Side-chain preferences of an antibody Fv against a fungal ACB domain

The target, an ACB domain-containing protein from leotiomyceta, poses a problem of mixed chemistry. At the site considered here, methionine, phenylalanine and leucine side chains lie among lysines and acidic residues, across helices and the adjoining loops. A binder must cover the nonpolar groups while leaving the neighboring charges either paired or in water.

Target sequence: MPAPQSAQFKKAVEDSRKLKQKPSDTELLDMYALFKQGTQDPPIEQTNAPGMFELKEKAKRNAWQKVVDAGTSPQDAQTQYIKLVGSLKSKYGYDG

Starting antibody Fv: VH: QITLKESGPTLVKPTQTLTLTCTFSGFSLSESYVIISWIRQPPGKALEWLASILSSDDTAYNPSLKSRLTVTKDTSKNQVVLTMTNMDPVDTATYYCARVRLSTIDYWGQGTLVTVSS VL: DIQMTQSPSSLSTSVGDRVTITCRASQDIGDYLAWYQQKPGKAPKLLIYDADRLRSGVASRFSGSGSGTDFTFTISSLQPEDVATYFCQQNKKLPYTFGQGTKLEIK

Predicted complex (target, then binder):
């Protein structure tokens, strides 16, 4: 069952698309992982692992798995996502 | 600044083995999600991916060429080496090494033309 | 392997014209598509990643769109320095594969 999304989280998702520069790969993977954990649509255990030749999908799932393994709740993931996007807006600027 | 440069022979005879070295600077293979890939372009033709090597020492090869390709690295020297056996005139191409980040090629070497002829 | 089919193979048009190049994947690649510019004798240069994301430092007249199997690359107003070959690349899964390219010239 998808997790409820806070208004601040939804706003952060919109803002993340308006960054003036591409974040680093680590920052992009962190955003992806926190978004997936925060939304639970679906949870990681209800997804199929990517194929061995799907390198980008493997990196994304590995980043998500680390957030799961740290015991991050959906609510905590949304909070961390908001903070991450806030720091990225300061670092890179944004169009909003 | 990030650079990559290919070095090695520019003329190879059929059946010989090609060895190319990619020397790069401005980044390390120890950085997360960094991949060095070898890509070639025959004159007037499409680019063809050959092989990749990851910071984890994992390698991947184009299946159509896998038996002929080997990629190794020396992280301390910022070098990656491509070996391709049993060269044939159809292998004449410009060979590039390139940095791949999350499957996007963001920096290319200048390329080296390798001609295979008698 | 995922085949990338690009059209047209060549295009000749005027400065200021809108240029459209298409790329079709043989199977669904989501948005895992990049566009490159290659000038004669030079290495390719990344313009667009993730189908529609402009690389930092690339002119805003370049754009990309599409997802799944059908993708479009656009130059809104052709400039003289845009004479080059343009090609797409899928990065959904190995082997990475490239379109055959579109040679763009000015009349």

Every structure and binding outcome described here is computed, and none is measured. Binder residues carry H: for the heavy chain or L: for the light chain, and target residues have no prefix. Numbering is sequential along each chain and follows no antibody scheme. Each candidate is compared with the parent sequence, the best design up to that point.

The first candidate carries H:L102D in CDR-H3, where the starting leucine rests against D25 and L29 of the target. Predicted affinity falls, and the edit is dropped. The complex cannot be modelled reliably, so the aspartate's contacts are unknown. A likely cause is that it removes nonpolar surface and brings a negative charge close to D25.

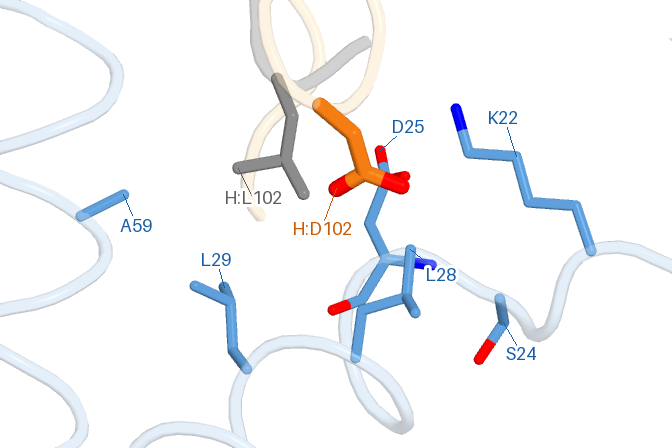
H:L102D is laid onto the parent pose near D25 and L29, with the old side chain in gray, the new one in orange and target residues in blue. These views use one predicted model apiece and draw its polar contacts as dashes; the text goes by what most predictions agree on, which may be fewer bonds.

The next candidate combines H:R101N with H:L102E. In the parent sequence, the arginine forms a salt bridge with D25, and the leucine touches D25 and L29. The calculation strongly disfavors the pair and yields no dependable binding geometry. Removing a positive charge and adding a negative one probably turns attraction to D25 into repulsion, although the share of each edit is unknown.

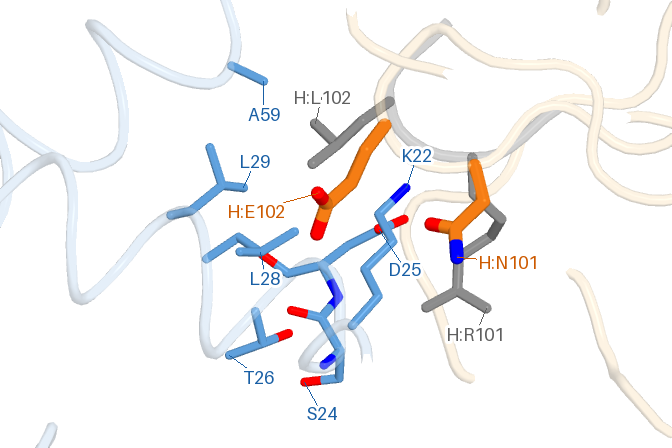
H:R101N and H:L102E are superimposed on the parent pose beside D25, T26, L28 and L29.

In CDR-L1, L:Y32Q replaces a tyrosine that lies against K56 and E57 and hydrogen bonds to E57 and K60. The edit is predicted to be damaging. The binder's placement becomes uncertain, so no new contacts can be assigned. Glutamine can form hydrogen bonds, but it presumably cannot replace the broad ring laid against these long target side chains.

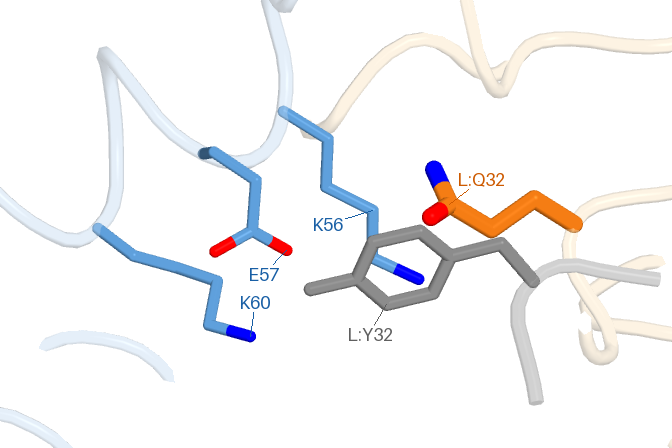
L:Y32Q is shown with K56, E57 and K60.

H:I35Y alters a CDR-H1 isoleucine that only grazes L55. Predicted affinity rises, and this candidate becomes the parent sequence. The tyrosine contacts both F53 and L55. Elsewhere, H:Y33 now meets L55, H:L102 meets K56, and H:S103 hydrogen bonds to the backbone of L55. The longer side chain appears to reach nonpolar surface that isoleucine leaves poorly covered, which may also help the neighboring residues settle.

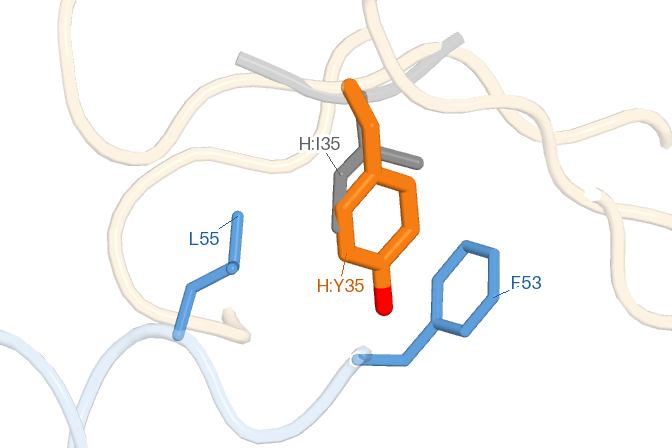
H:I35Y is shown beside F53 and L55, with the previous binder laid onto the new pose.

In CDR-H2, H:L54Y changes a leucine that contacts M52, F53 and L55. This candidate is disfavored by the calculation. The tyrosine keeps F53 and L55 but loses M52, and H:Y33 separates from L55. A rigid aromatic ring may follow the contour of this patch less well than leucine does.

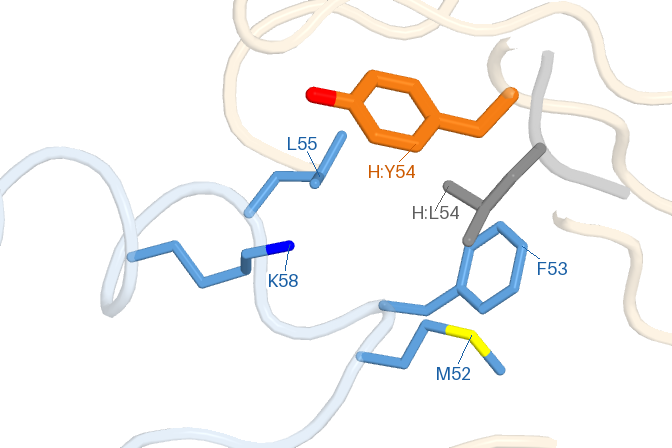
H:L54Y appears with M52, F53, L55 and K58.

H:L102I substitutes an isomer for the CDR-H3 leucine, which in the current parent sequence lies against D25 and K56. Predicted affinity falls. Isoleucine retains only K56, the salt bridge from H:R101 to D25 breaks, and H:S103 trades its hydrogen bonds to the target backbone for simple contact with K56. L:R53 gains a salt bridge to D25 and a hydrogen bond to the P23 backbone, apparently without making up the loss. Branching closer to the main chain may change how the loop sits.

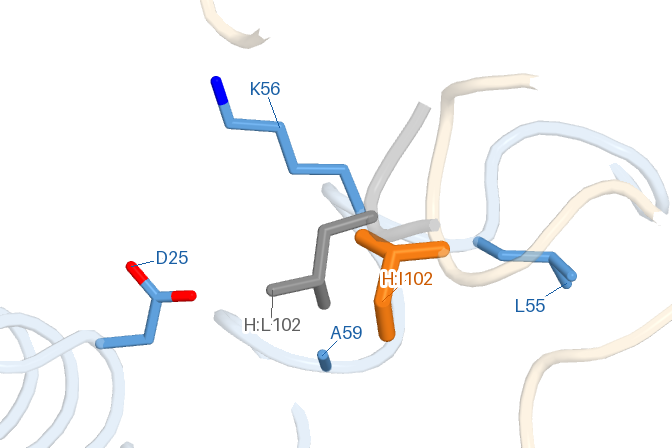
H:L102I is drawn among D25, L55, K56 and A59.

H:L102Q places a neutral amide at the same position, where leucine spans D25 and K56. The edit is predicted to be damaging. Glutamine makes only glancing contact with D25, L55, K56 and A59. D25 again exchanges H:R101 for L:R53, which also bonds to the P23 backbone, and the acidic L:D50 comes close to D25. Together with isoleucine, this result suggests that both the shape and the nonpolar character of leucine matter.

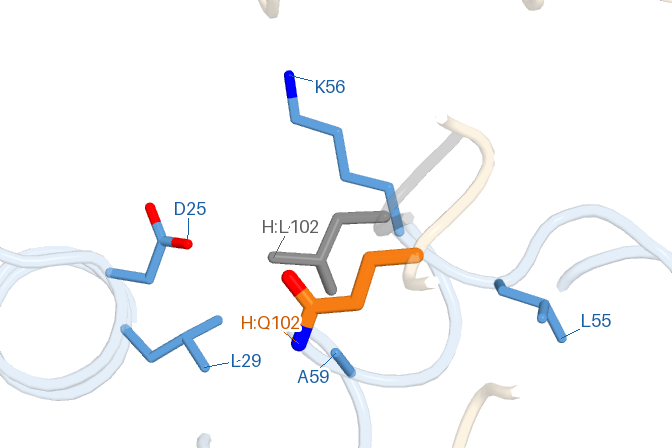
H:L102Q is shown with D25, L29, L55, K56 and A59.

L:Y32K puts lysine in place of the ring that covers K56 and E57 and hydrogen bonds to E57. Predicted affinity falls sharply, and no reliable arrangement of the complex emerges. Lysine could in principle pair with E57, but it gives up the flat aromatic surface and probably meets repulsion from K56 and K60.

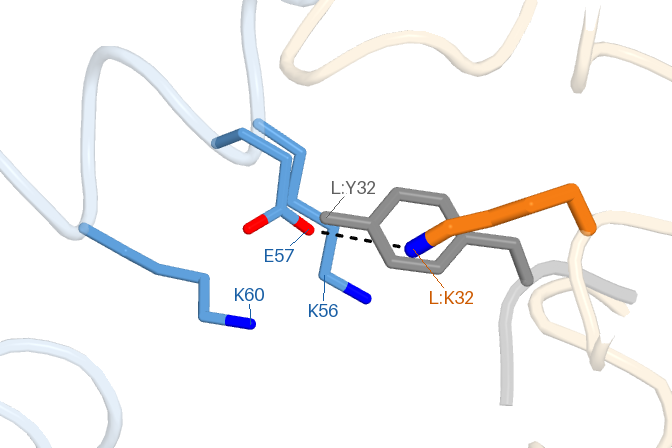
L:Y32K appears beside K56, E57 and K60.

H:L102D is next applied to the parent sequence containing H:Y35, replacing the leucine that touches D25 and K56. The calculation strongly disfavors it. Once more the binder cannot be placed with any certainty. The improved contact in CDR-H1 evidently does not offset a short, charged side chain near D25.

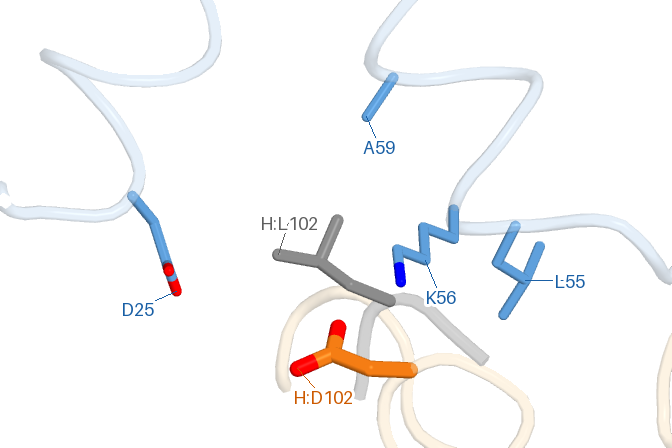
H:L102D is drawn with D25, L55, K56 and A59.

In CDR-L3, L:L94F enlarges a leucine that rests on F53. The edit is predicted to be tolerated, with no clear gain, so leucine stays. Phenylalanine also contacts F53, while L:Y49 gains a hydrogen bond to D25 and H:L102 loses its contact with that residue. Either nonpolar side chain seems sufficient to cover this part of F53.

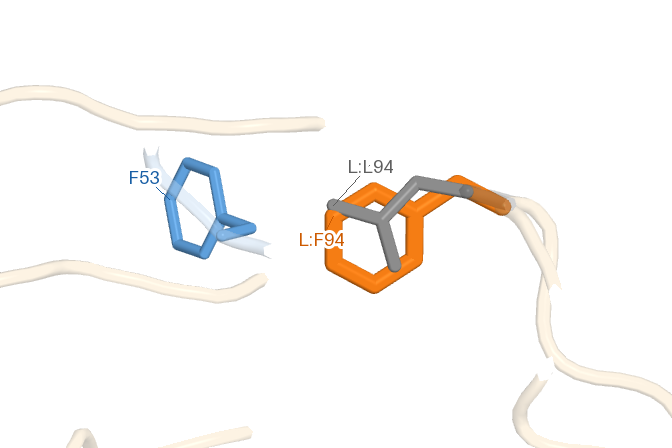
L:L94F is shown next to F53.

Another candidate pairs H:A60G in CDR-H2 with L:R53Y in CDR-L2. The alanine touches F53, and the arginine lies against K22 and L28, with its positive charge near that of K22. Predicted affinity is essentially unchanged, and neither edit is kept. Glycine scarcely reaches F53, and tyrosine contacts K22 but not L28. Relief of charge repulsion may balance the lost packing, or both edits may simply matter little.

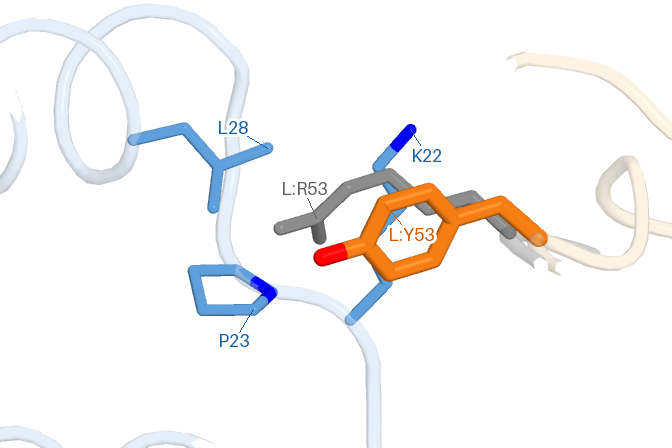
L:R53Y appears with K22, P23 and L28.

L:Y32N and L:K92H are made together. The tyrosine lies along K56 and E57 and bonds to E57, whereas the CDR-L3 lysine only brushes E54. The combination is predicted to be damaging. Asparagine hydrogen bonds to K56 but lacks the ring's packing, histidine makes marginal contact with F53 and E54, and H:Y33 loses L55. Loss of the tyrosine would fit the earlier results at L:32, but this candidate does not separate the two edits.

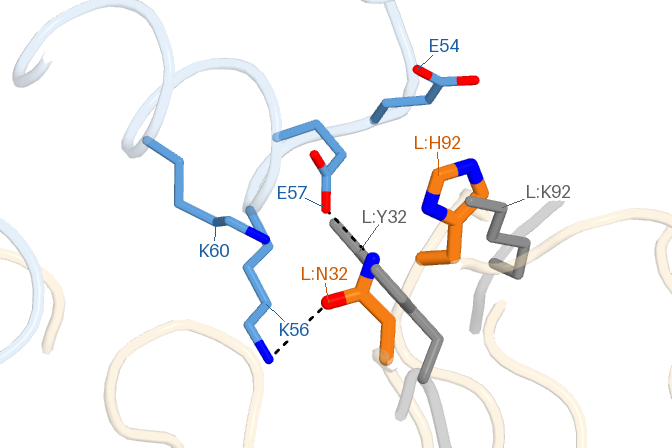
L:Y32N and L:K92H are shown with E54, K56, E57 and K60.

H:S32P in CDR-H1 is combined with H:D58N in CDR-H2. The serine has no persistent contact with the target, and the aspartate lies against M52. The calculation favors this candidate, and both edits enter the parent sequence. Proline likewise makes no lasting contact, asparagine still touches M52, and H:Y33 loses L55, so the contacts do not explain the gain. Proline may stiffen its loop, and a neutral amide may suit the methionine better than a charge, but neither edit can be credited alone.

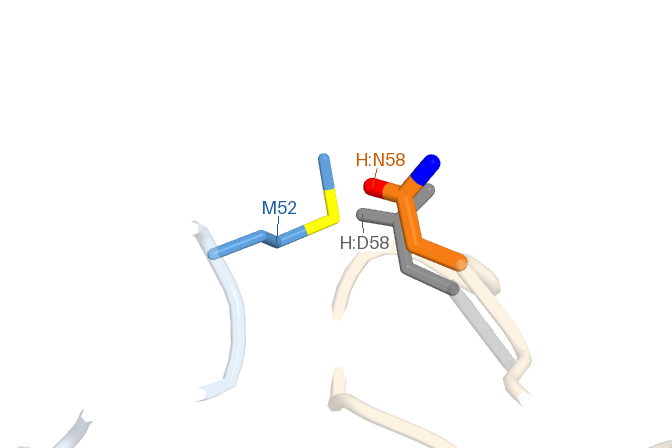
H:D58N is drawn beside M52.

H:S103A removes the hydroxyl from a CDR-H3 serine that hydrogen bonds to the backbone of L55 and K56. Predicted affinity falls. Alanine rests against K56 without those bonds, and H:L102 loses D25, although H:Y33 regains L55. The small polar side chain probably satisfies backbone groups that become partly shielded from water in the complex, which a methyl group cannot do.

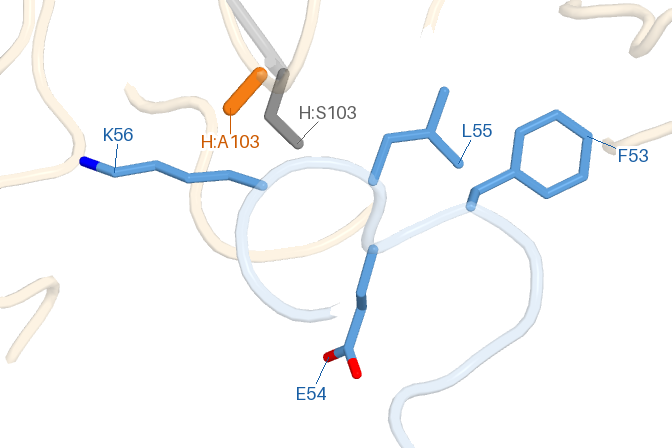
H:S103A appears with F53, E54, L55 and K56.

H:L54M changes the CDR-H2 leucine, which now contacts M52 and F53. The calculation is about neutral toward this edit, and the parent sequence is retained. Methionine preserves both contacts and also reaches L55. A flexible aliphatic chain seems to fit here about as well as leucine, with no evident benefit from the added contact.

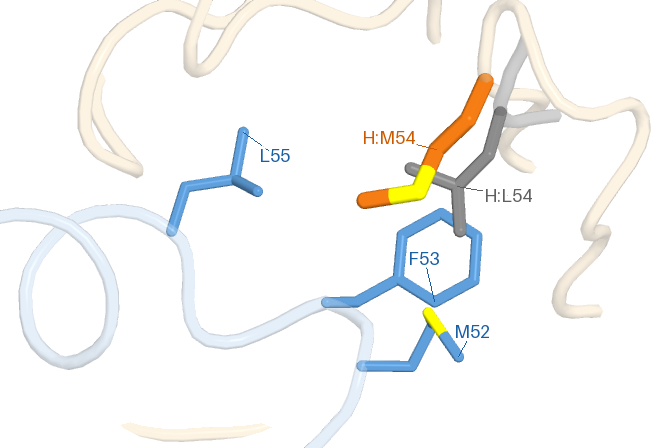
H:L54M is shown against M52, F53 and L55.

L:Y32F deletes only the hydroxyl of the tyrosine that covers K56 and E57 and hydrogen bonds to E57. This edit is predicted to be damaging. Phenylalanine keeps the packing against both residues but loses the hydrogen bond. The comparison suggests that the hydroxyl contributes in its own right, while the earlier polar replacements suggest that hydrogen bonding without the ring is also insufficient.

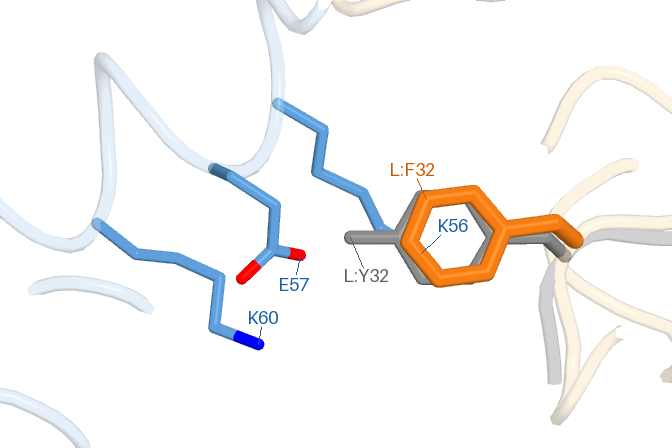
L:Y32F is drawn with K56, E57 and K60.

H:L54F introduces an aromatic ring where leucine meets M52 and F53. Predicted affinity falls steeply. Like tyrosine at this position, phenylalanine touches F53 and L55 but loses M52. Both rings are disfavored, whereas methionine keeps M52 and is tolerated, so aliphatic shape and contact with M52 probably count for more than hydrophobicity alone.

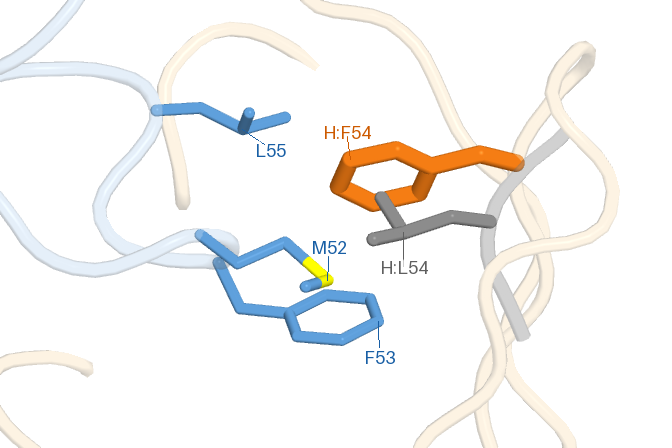
H:L54F appears beside M52, F53 and L55.

H:Y35M replaces the CDR-H1 tyrosine that lies against F53 and L55. The edit is predicted to be highly advantageous and is carried forward. Methionine contacts only L55, and H:S52 also loses its contact with F53, so added contacts cannot account for the gain. One possibility is that an unbranched, flexible chain reaches L55 better than isoleucine does while fitting more easily than tyrosine.

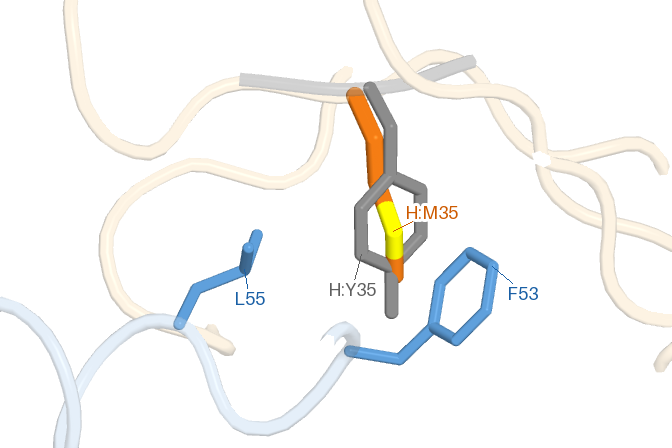
H:Y35M is shown with F53 and L55.

This last candidate is the best design overall. It differs from the start by H:S32P, H:I35M and H:D58N, its predicted affinity is far higher, and its interface is modelled with confidence.

Final sequence: VH: QITLKESGPTLVKPTQTLTLTCTFSGFSLSEPYVMISWIRQPPGKALEWLASILSSDNTAYNPSLKSRLTVTKDTSKNQVVLTMTNMDPVDTATYYCARVRLSTIDYWGQGTLVTVSS VL: DIQMTQSPSSLSTSVGDRVTITCRASQDIGDYLAWYQQKPGKAPKLLIYDADRLRSGVASRFSGSGSGTDFTFTISSLQPEDVATYFCQQNKKLPYTFGQGTKLEIK

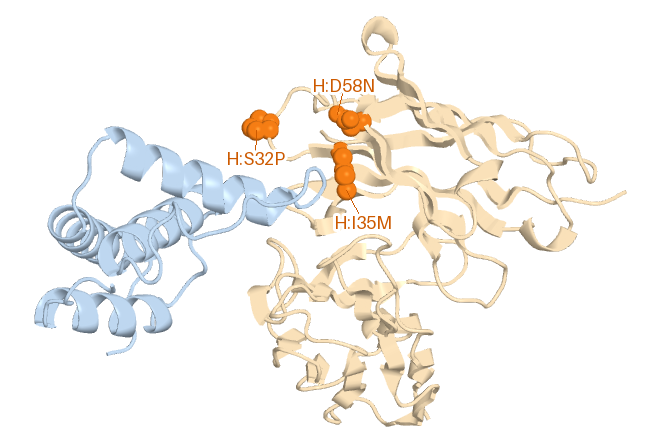
The whole final complex shows the target in pale blue and the binder in pale orange, with side chains that differ from the start as orange spheres.

Against this target, the predictions favor largely aliphatic coverage of the patch formed by M52, F53 and L55. Methionine is the best of the residues tried at H:35, facing L55. Leucine or methionine suits H:54, over M52 and F53, and either leucine or phenylalanine serves at L:94. Proline at H:32 and asparagine at H:58 are favored as a pair. Nearby, H:Y33 lies against K58 and A59 and hydrogen bonds to N62 in the final model, although no candidate tests it.

On the charged part of the site, the predictions favor tyrosine at L:32, with its ring against K56 and E57 and its hydroxyl bonded to E57. They also favor leucine at H:102 beside D25, and serine at H:103 to engage the backbone of L55 and K56. The modelled salt bridges from H:R101 to D25 and from L:D50 to K56 complete the interface, though neither residue is edited alone. The changes to avoid are acidic residues near D25, isoleucine or glutamine at H:102, aromatic rings at H:54, loss of the hydroxyl at H:103, and loss of either the ring or the hydroxyl at L:32.